# Nanobody substitutions against a bacterial transcriptional repressor

The target, a bacterial transcriptional repressor: MLTKWRKLVLDVINSSEKPLNAEDIYRLNNFKPNLSTVYRALNYLEKKSYISSVSFDGGTKYYFSKDKHFHFLYCTNCGKIEVFEECMASELEKKIKSKFGYLITDHVFYFKGLCKKCRKEVKGNE

The starting nanobody, numbered sequentially rather than by an antibody scheme: QVQLQESGGGLVQPGGSLRLSCAASGSFLAGFTSGWYRQAPGKQREQVATIGIYGSTDYADSVKGRFTISRDNAKNTVYLQMNSLKPEDTAVYYCNADYLEGVGSYSNSWGQGTQVTVSS

A model of the two together, with the target as the first chain:
């Protein structure tokens, strides 16, 4: 079912404790396969629901294992991305299912703000 | 921050063999691409061999068939087996690693180098 390169890309993503963009995957396997092949593999894997993705402010897509329940913090000043796994949506999802009758199959959740470093720069006079 | 320590260099006769080791220590985030580079006196540093986290390798033409790069992920160690050594292989050999420090954030580390001398 999966080609050699599709399985490699999937294995890289599934073994990572962090979401990865296409460039990360390319670099982590010694620049093989070529970047366009990495993108094609990612598109296939996402369409077939092997992996999930997120982007911030229209930027680069980051991919992660379907089995991971990643949520994100995004710094609007420097672009730093941090991951947390606490799920805060279960009670809200129950209310939404009751109110609207949806079968909820997925969610993507992140906060925007300022990271610790960028907060210090804003608070610091000078 | 990953710290790299090379070992295994020394003096060897032409046609001989050496095995270099590069042990990584310190804080290490996601997987890494690692490699061996060398610099002879008066020359630019050149790539010798690189290896990805899943074992894809690349070699300089001048060492292909004679040198083998490998890695032991459990020990965070990369090896360079050098066979059929020639005088032109004489150089300081450096280990290098690229690794993810955070989401979309890379860092790069070099070892201090180990001398390999091939002479009769």
């Amino acid at each position: 079912m999966l080609t050699k390169w599709r399985k490699l890309v999937l294995d890289v993503i599934n073994s990572s404790e962090k979401p990865l963009n296409a460039e990360d995957i390319y670099r982590l396997n010694n620049f093989k396969p070529n970047l366009s092949t990495v993108y094609r593999a990612l598109n296939y894997l996402e369409k077939k629901s092997y992996i999930s993705s997120v982007s911030f402010d229209g930027g680069t897509k980051y991919y992660f294992s379907k089995d991971k329940h990643f949520h994100f913090l995004y710094c609007t000043n420097c672009g730093k991305i941090e991951v947390f796994e606490e799920c805060m949506a279960s009670e809200l999802e129950k209310k939404i299912k009751s109110k609207f009758g949806y079968l909820i199959t997925d969610h993507v959740f992140y906060f925007k703000g300022l990271c610790k470093k960028c907060r210090k720069e804003v608070k610091g006079n000078e | 921050q990953v710290q790299l320590q090379e070992s295994g260099g020394g003096l060897v006769q032409p046609g001989g063999s050496l095995r270099l080791s590069c042990a990584a220590s310190g804080s290490f985030l996601a997987g890494f691409t690692s490699g061996w580079y060398r610099q002879a006196p008066g020359k630019q540093r050149e790539q010798v061999a690189t290896i990805g986290i899943y074992g894809s390798t690349d070699y300089a033409d001048s060492v292909k068939g004679r040198f083998t790069i490998s890695r032991d992920n459990a020990k965070n160690t990369v090896y360079l087996q050098m066979n059929s050594l020639k005088p032109e292989d004489t150089a300081v050999y450096y280990c290098n690693a690229d690794y993810l420090e955070g989401v979309g954030s890379y860092s790069n580390s070099w070892g201090q180098g180990t001398q390999v001398t091939v002479s009769s």

All structures, and the effect of every substitution, came from computational prediction rather than measurement.

## 1. D98N and Y106N

Together, D98N and Y106N in CDR3 were expected to reduce affinity. In the parent, D98 formed a salt bridge with the target's R27, while Y106 hydrogen-bonded to target D24 and lay against both residues. The asparagines offered neither a charge nor a broad packing surface, a plausible cost, although the variant could not be placed reliably.

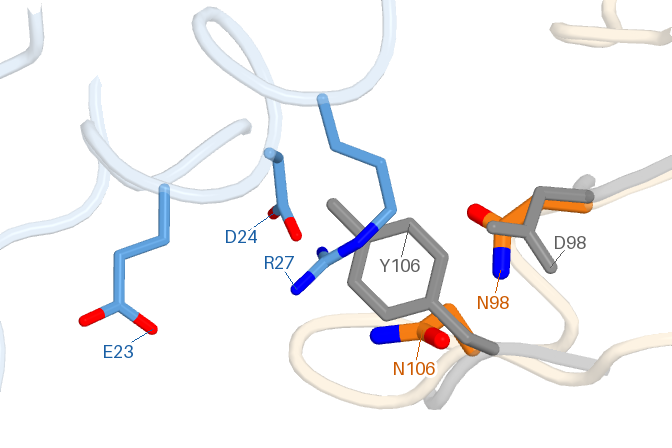
Y106N and D98N near target E23, D24 and R27, with old side chains in gray, new ones in orange and target residues in blue. These views use one predicted model apiece and draw its polar contacts as dashes; a bond that most other predictions lack is treated as absent in the text.

## 2. F32M and L100F

A reduction in affinity was expected from F32M in CDR1 combined with L100F in CDR3. F32 had only grazed the target's L28, whereas L100 packed against target D24 and L28. A rigid ring may have fitted poorly in the leucine's place, or F32 may have supported its own loop. No dependable pose emerged to distinguish these possibilities.

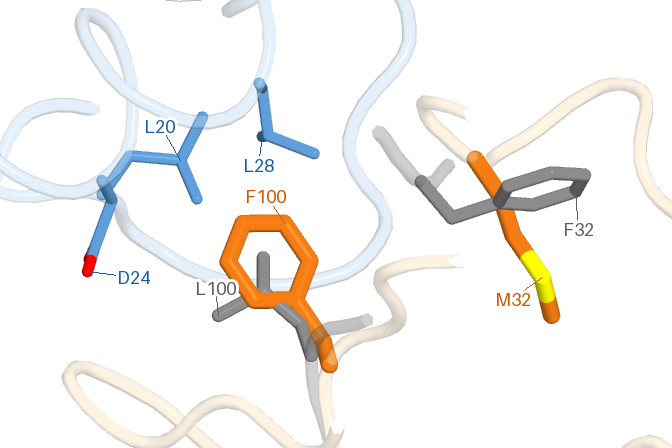
L100F and F32M beside target L20, D24 and L28.

## 3. G31Y and Y54V

G31Y in CDR1 and Y54V in CDR2 were expected to enhance affinity. Where glycine had scarcely reached the target's L28, Y31 lay along target S15, S16 and E17 and hydrogen-bonded to their backbone. V54 gave up the tyrosine's hydrogen bonds to target D11 and S15, but kept its packing on D11 and V12 and added L8. A compact hydrophobic side chain seemed to suit this helical face, though either substitution could have supplied the gain. This variant became the parent.

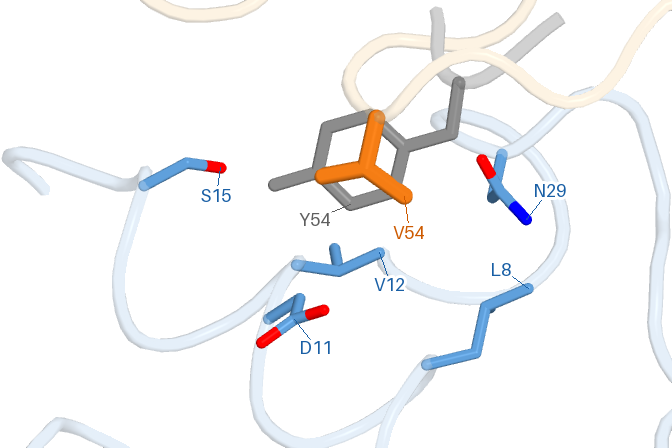
Y54V among target L8, D11, V12, S15 and N29.

## 4. F32S and G52D

Pairing F32S with G52D was expected to reduce affinity sharply. Both binder positions had been in marginal contact, F32 with the target's L28 and CDR2's G52 with target L28 to N30. The model gave no reliable complex, and such light contacts explain little. Aspartate may have crowded a spot that suited glycine, or serine may have left CDR1 undersupported.

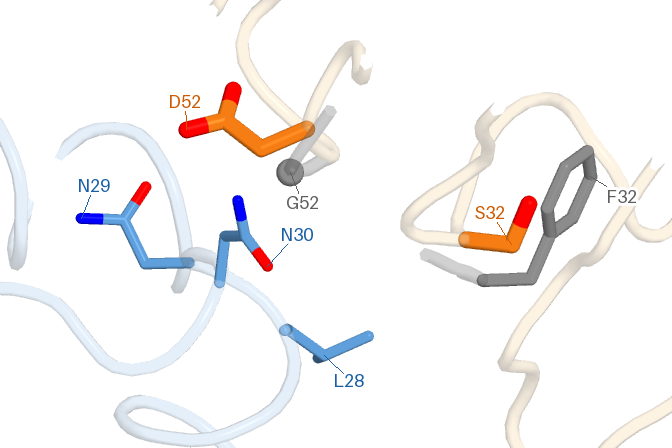
G52D and F32S near target L28, N29 and N30.

## 5. G55S and D98N

With G55S in CDR2 and D98N in CDR3, affinity was expected to fall. G55 had just brushed the target's N29, and D98 still paired with target R27. The variant's pose was uncertain. Asparagine again removed the salt bridge without adding nonpolar surface, but serine could also have strained the CDR2 turn, so D98N was not isolated as the cause.

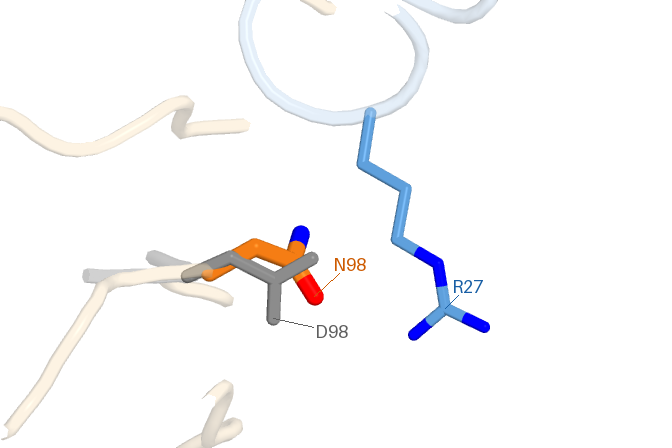
D98N next to target R27.

## 6. A30I and Y31G

The CDR1 substitutions A30I and Y31G were expected to leave affinity about the same. Restoring glycine removed the tyrosine's packing and hydrogen bonds along target S15 to E17. Meanwhile I30, replacing an alanine with no consistent contact, packed on target K18, as did the binder's V103. Either the new contacts compensated or Y31 had contributed little. The parent, with Y31, was retained.

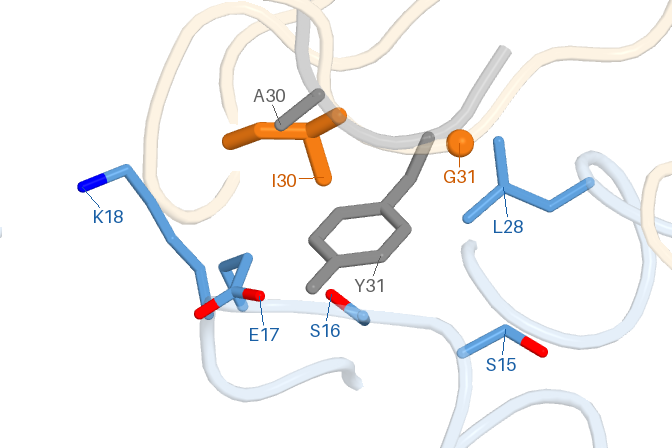
Y31G and A30I beside target S15, S16, E17, K18 and L28.

## 7. D58L and G104E

D58L in CDR2 together with G104E in CDR3 was expected to reduce affinity. Both sat at the fringe of the interface, D58 near the target's N30 and K32, and G104 near target D24 and Y62. The change may have taken an acid away from a lysine while bringing another toward an aspartate. Without a trustworthy pose, that electrostatic reading remained conjecture.

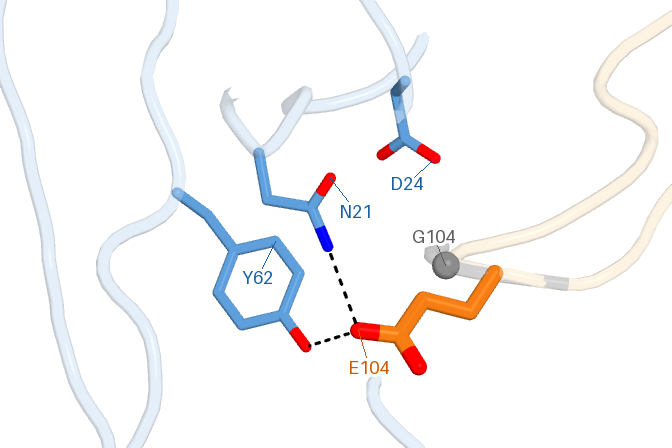
G104E near target N21, D24 and Y62.

## 8. T33Y and S56Y

Introducing T33Y in CDR1 and S56Y in CDR2 was expected to reduce affinity substantially. In the parent, T33 packed on the target's L28 and S56 hydrogen-bonded to target N29. The variant found no convincing placement. Two bulky rings may have been more than this closely approached helix end could accommodate.

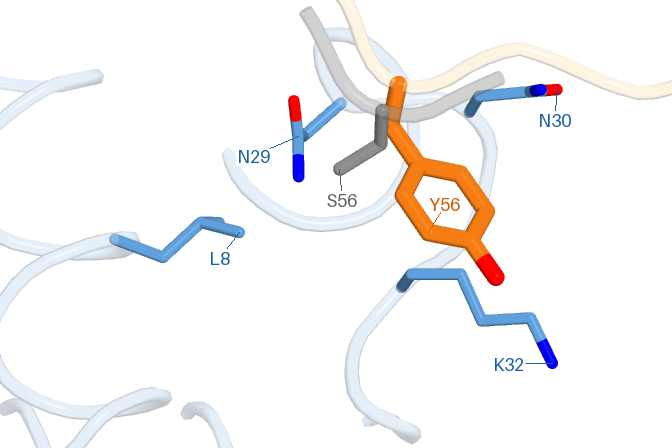
S56Y with target L8, N29, N30 and K32.

## 9. T33K and S56V

At the same positions, T33K and S56V were expected to enhance affinity. K33 preserved the packing on the target's L28 and added a hydrogen bond to target N30, as a flexible chain with a polar tip can. V56 traded serine's hydrogen bond for packing on target N29 and K32, and its backbone bonded to N29 and N30.

Nearby, the binder's I53 gained contacts with target I25 and N29, while V54 moved from target D11 and V12 to W5, and T57 lost a backbone bond to target K32. CDR2 appeared better seated overall, and both substitutions were carried forward.

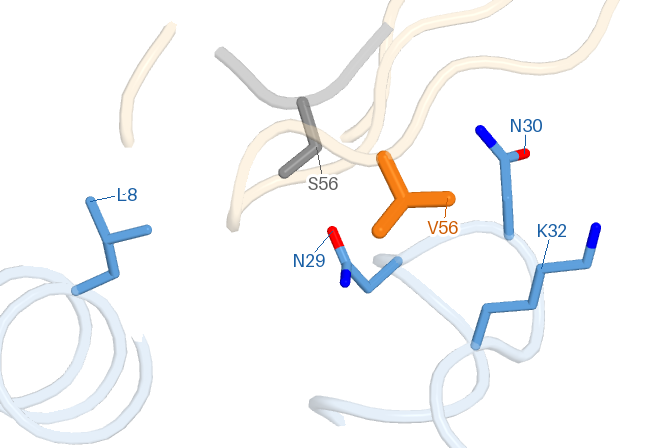
S56V with target L8, N29, N30 and K32.

## 10. G52P and Y106T

A large reduction in affinity was expected for G52P with Y106T. Proline packed on the target's N29, which glycine had only skimmed, but neighboring I53 lost its backbone bond to that residue and its packing on target V12 and I25. T106 hardly reached target D24 and R27, forfeiting the tyrosine's hydrogen bond to D24 and its packing across D24, R27 and L28. A distorted CDR2, a stripped CDR3 contact or both could account for the loss.

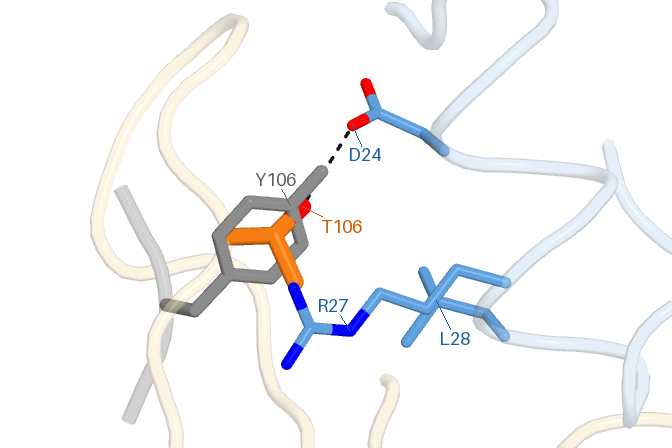
Y106T beside target D24, R27 and L28.

## 11. K33A and D98F

Affinity was expected to be essentially unchanged by K33A and D98F. A33 still touched the target's L28 but lost the hydrogen bond to target N30. F98 replaced the salt bridge to target R27 with packing on R27 and L28. The charge at position 98 therefore looked dispensable when a ring took its place, though a gain there might have masked a loss at position 33. The parent stayed as it was.

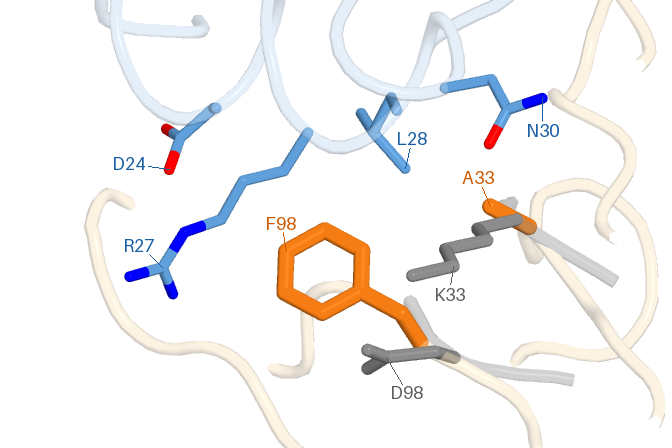
K33A and D98F near target D24, R27, L28 and N30.

## 12. D98F and L100I

D98F combined with L100I was expected to enhance affinity. F98 again exchanged the salt bridge for packing on the target's R27 and L28, plausibly because an aromatic face suits both arginine and leucine. I100 kept the leucine's contacts with target L20 and D24 and added L28.

The pose shifted, bringing the binder's I53 onto target S15 and S16 and away from I25 and N29. Compared with variant 11, this one both retained K33 and introduced I100, so the credit could not be divided. It became the new parent.

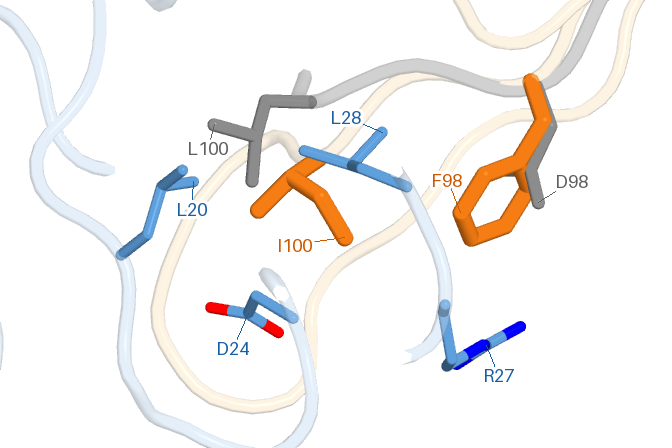
L100I and D98F with target L20, D24, R27 and L28, the old binder superposed on the new pose.

## 13. Y99R and E101A

The CDR3 pair Y99R and E101A was expected to reduce affinity greatly. Y99 had hydrogen-bonded to the target's E17 and packed on E17 and K18; arginine left both and merely brushed target L28. A101 lost the backbone hydrogen bonds that E101 had made to target K18 and I81, and the binder's V103 slipped off target F56 and Y74. Since alanine retains the same backbone groups, the loop had probably moved, perhaps because the added net positive charge sat poorly near K18.

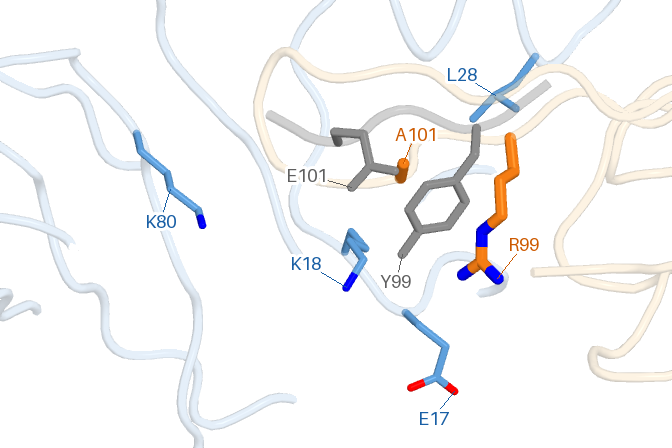
Y99R and E101A among target E17, K18, L28 and K80.

## 14. T50S and G52T

T50S and G52T, both in CDR2, were expected to cause a steep drop in affinity. T50 had made two hydrogen bonds with the target's N30, and G52 lightly touched target L28 and N30. No credible pose was obtained. Serine keeps a hydroxyl, so suspicion fell on position 52, where every replacement had accompanied a large loss, though never as the only change.

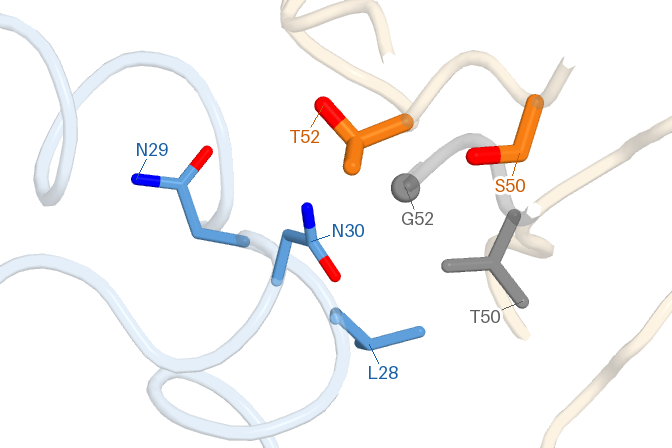
G52T and T50S near target L28, N29 and N30.

## 15. F98L and S105Y

F98L with S105Y was expected to reduce affinity markedly. L98 kept the contact with the target's R27 but no longer reached target L28, suggesting that the ring's breadth mattered. S105 had lain lightly against target C78 to K80, and the larger tyrosine found no stable contact. The binder's Y99 also lost its hydrogen bond to target E17, so the disturbance spread beyond the substituted sites.

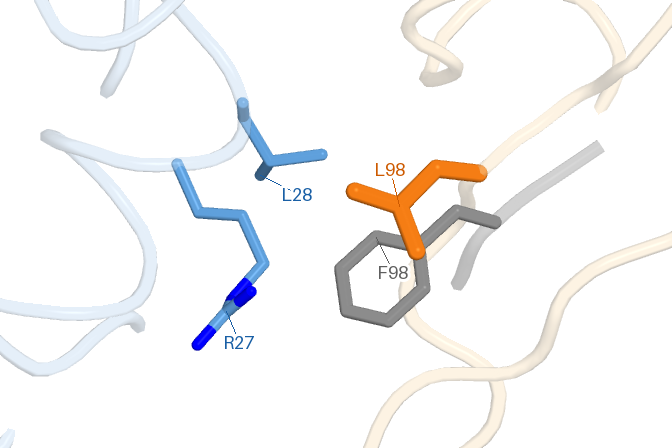
F98L beside target R27 and L28.

## 16. I100V and V103D

For I100V and V103D, the expected result was reduced affinity. The shorter V100 held onto the target's D24 and L28 but lost L20. V103 had packed on target F56, Y62 and Y74 and made a backbone hydrogen bond with G79, whereas D103 only skirted target C78 to K80. Burying a carboxylate among aromatic rings is costly, which probably explains its withdrawal. New hydrogen bonds from the binder's G102 and Y106 apparently did not compensate.

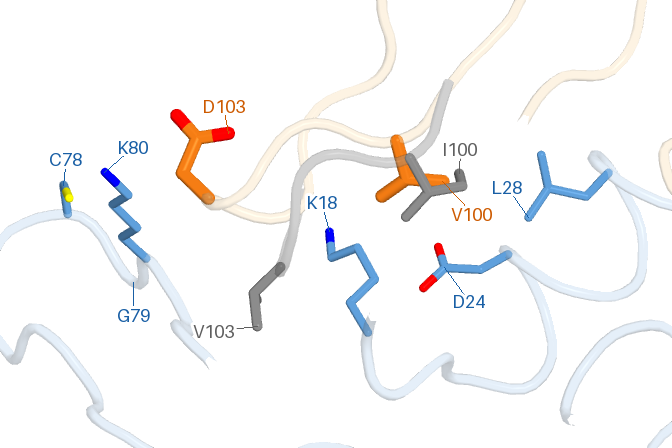
V103D and I100V with target K18, D24, L28, C78, G79 and K80, the old binder superposed on the new pose.

## The best design

Variant 12 was the best overall, carrying G31Y, T33K, Y54V, S56V, D98F and L100I. Its interface was confidently modelled, and its predicted affinity was far above that of the starting nanobody.

Final sequence: QVQLQESGGGLVQPGGSLRLSCAASGSFLAYFKSGWYRQAPGKQREQVATIGIVGVTDYADSVKGRFTISRDNAKNTVYLQMNSLKPEDTAVYYCNAFYIEGVGSYSNSWGQGTQVTVSS

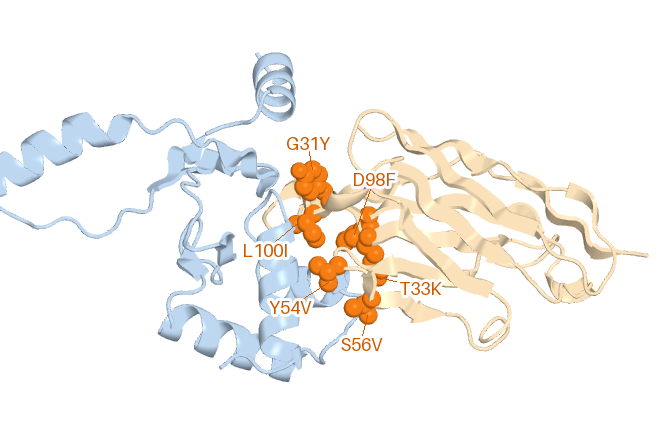
The final complex, with the target in pale blue, the binder in pale orange and side chains differing from the start as orange spheres.

## What this target wants from a binder

The predictions favored hydrophobic packing around the target's L28, supplied by binder I53, an aromatic ring at 98 that also covered target R27, and isoleucine at 100 reaching target L20. Compact valines at binder 54 and 56 suited target D11 and V12, and L8, N29 and K32, respectively. Hydrogen bonds from binder K33, T50 and the V56 backbone held target N30.

CDR3 supplied further anchors: Y99 on target E17 and K18, the E101 backbone bonded to target K18 and I81, and nonpolar V103 against target F56, Y62 and Y74. Binder Y31 also touched target E17 but seemed replaceable.

The predictions argued against replacing binder G52 or F32, placing tyrosines at both 33 and 56, putting asparagine or leucine at 98, shrinking Y106, or introducing charge at 99 or 103. Because substitutions always came in pairs, these preferences are firmer for the combinations than for any single residue.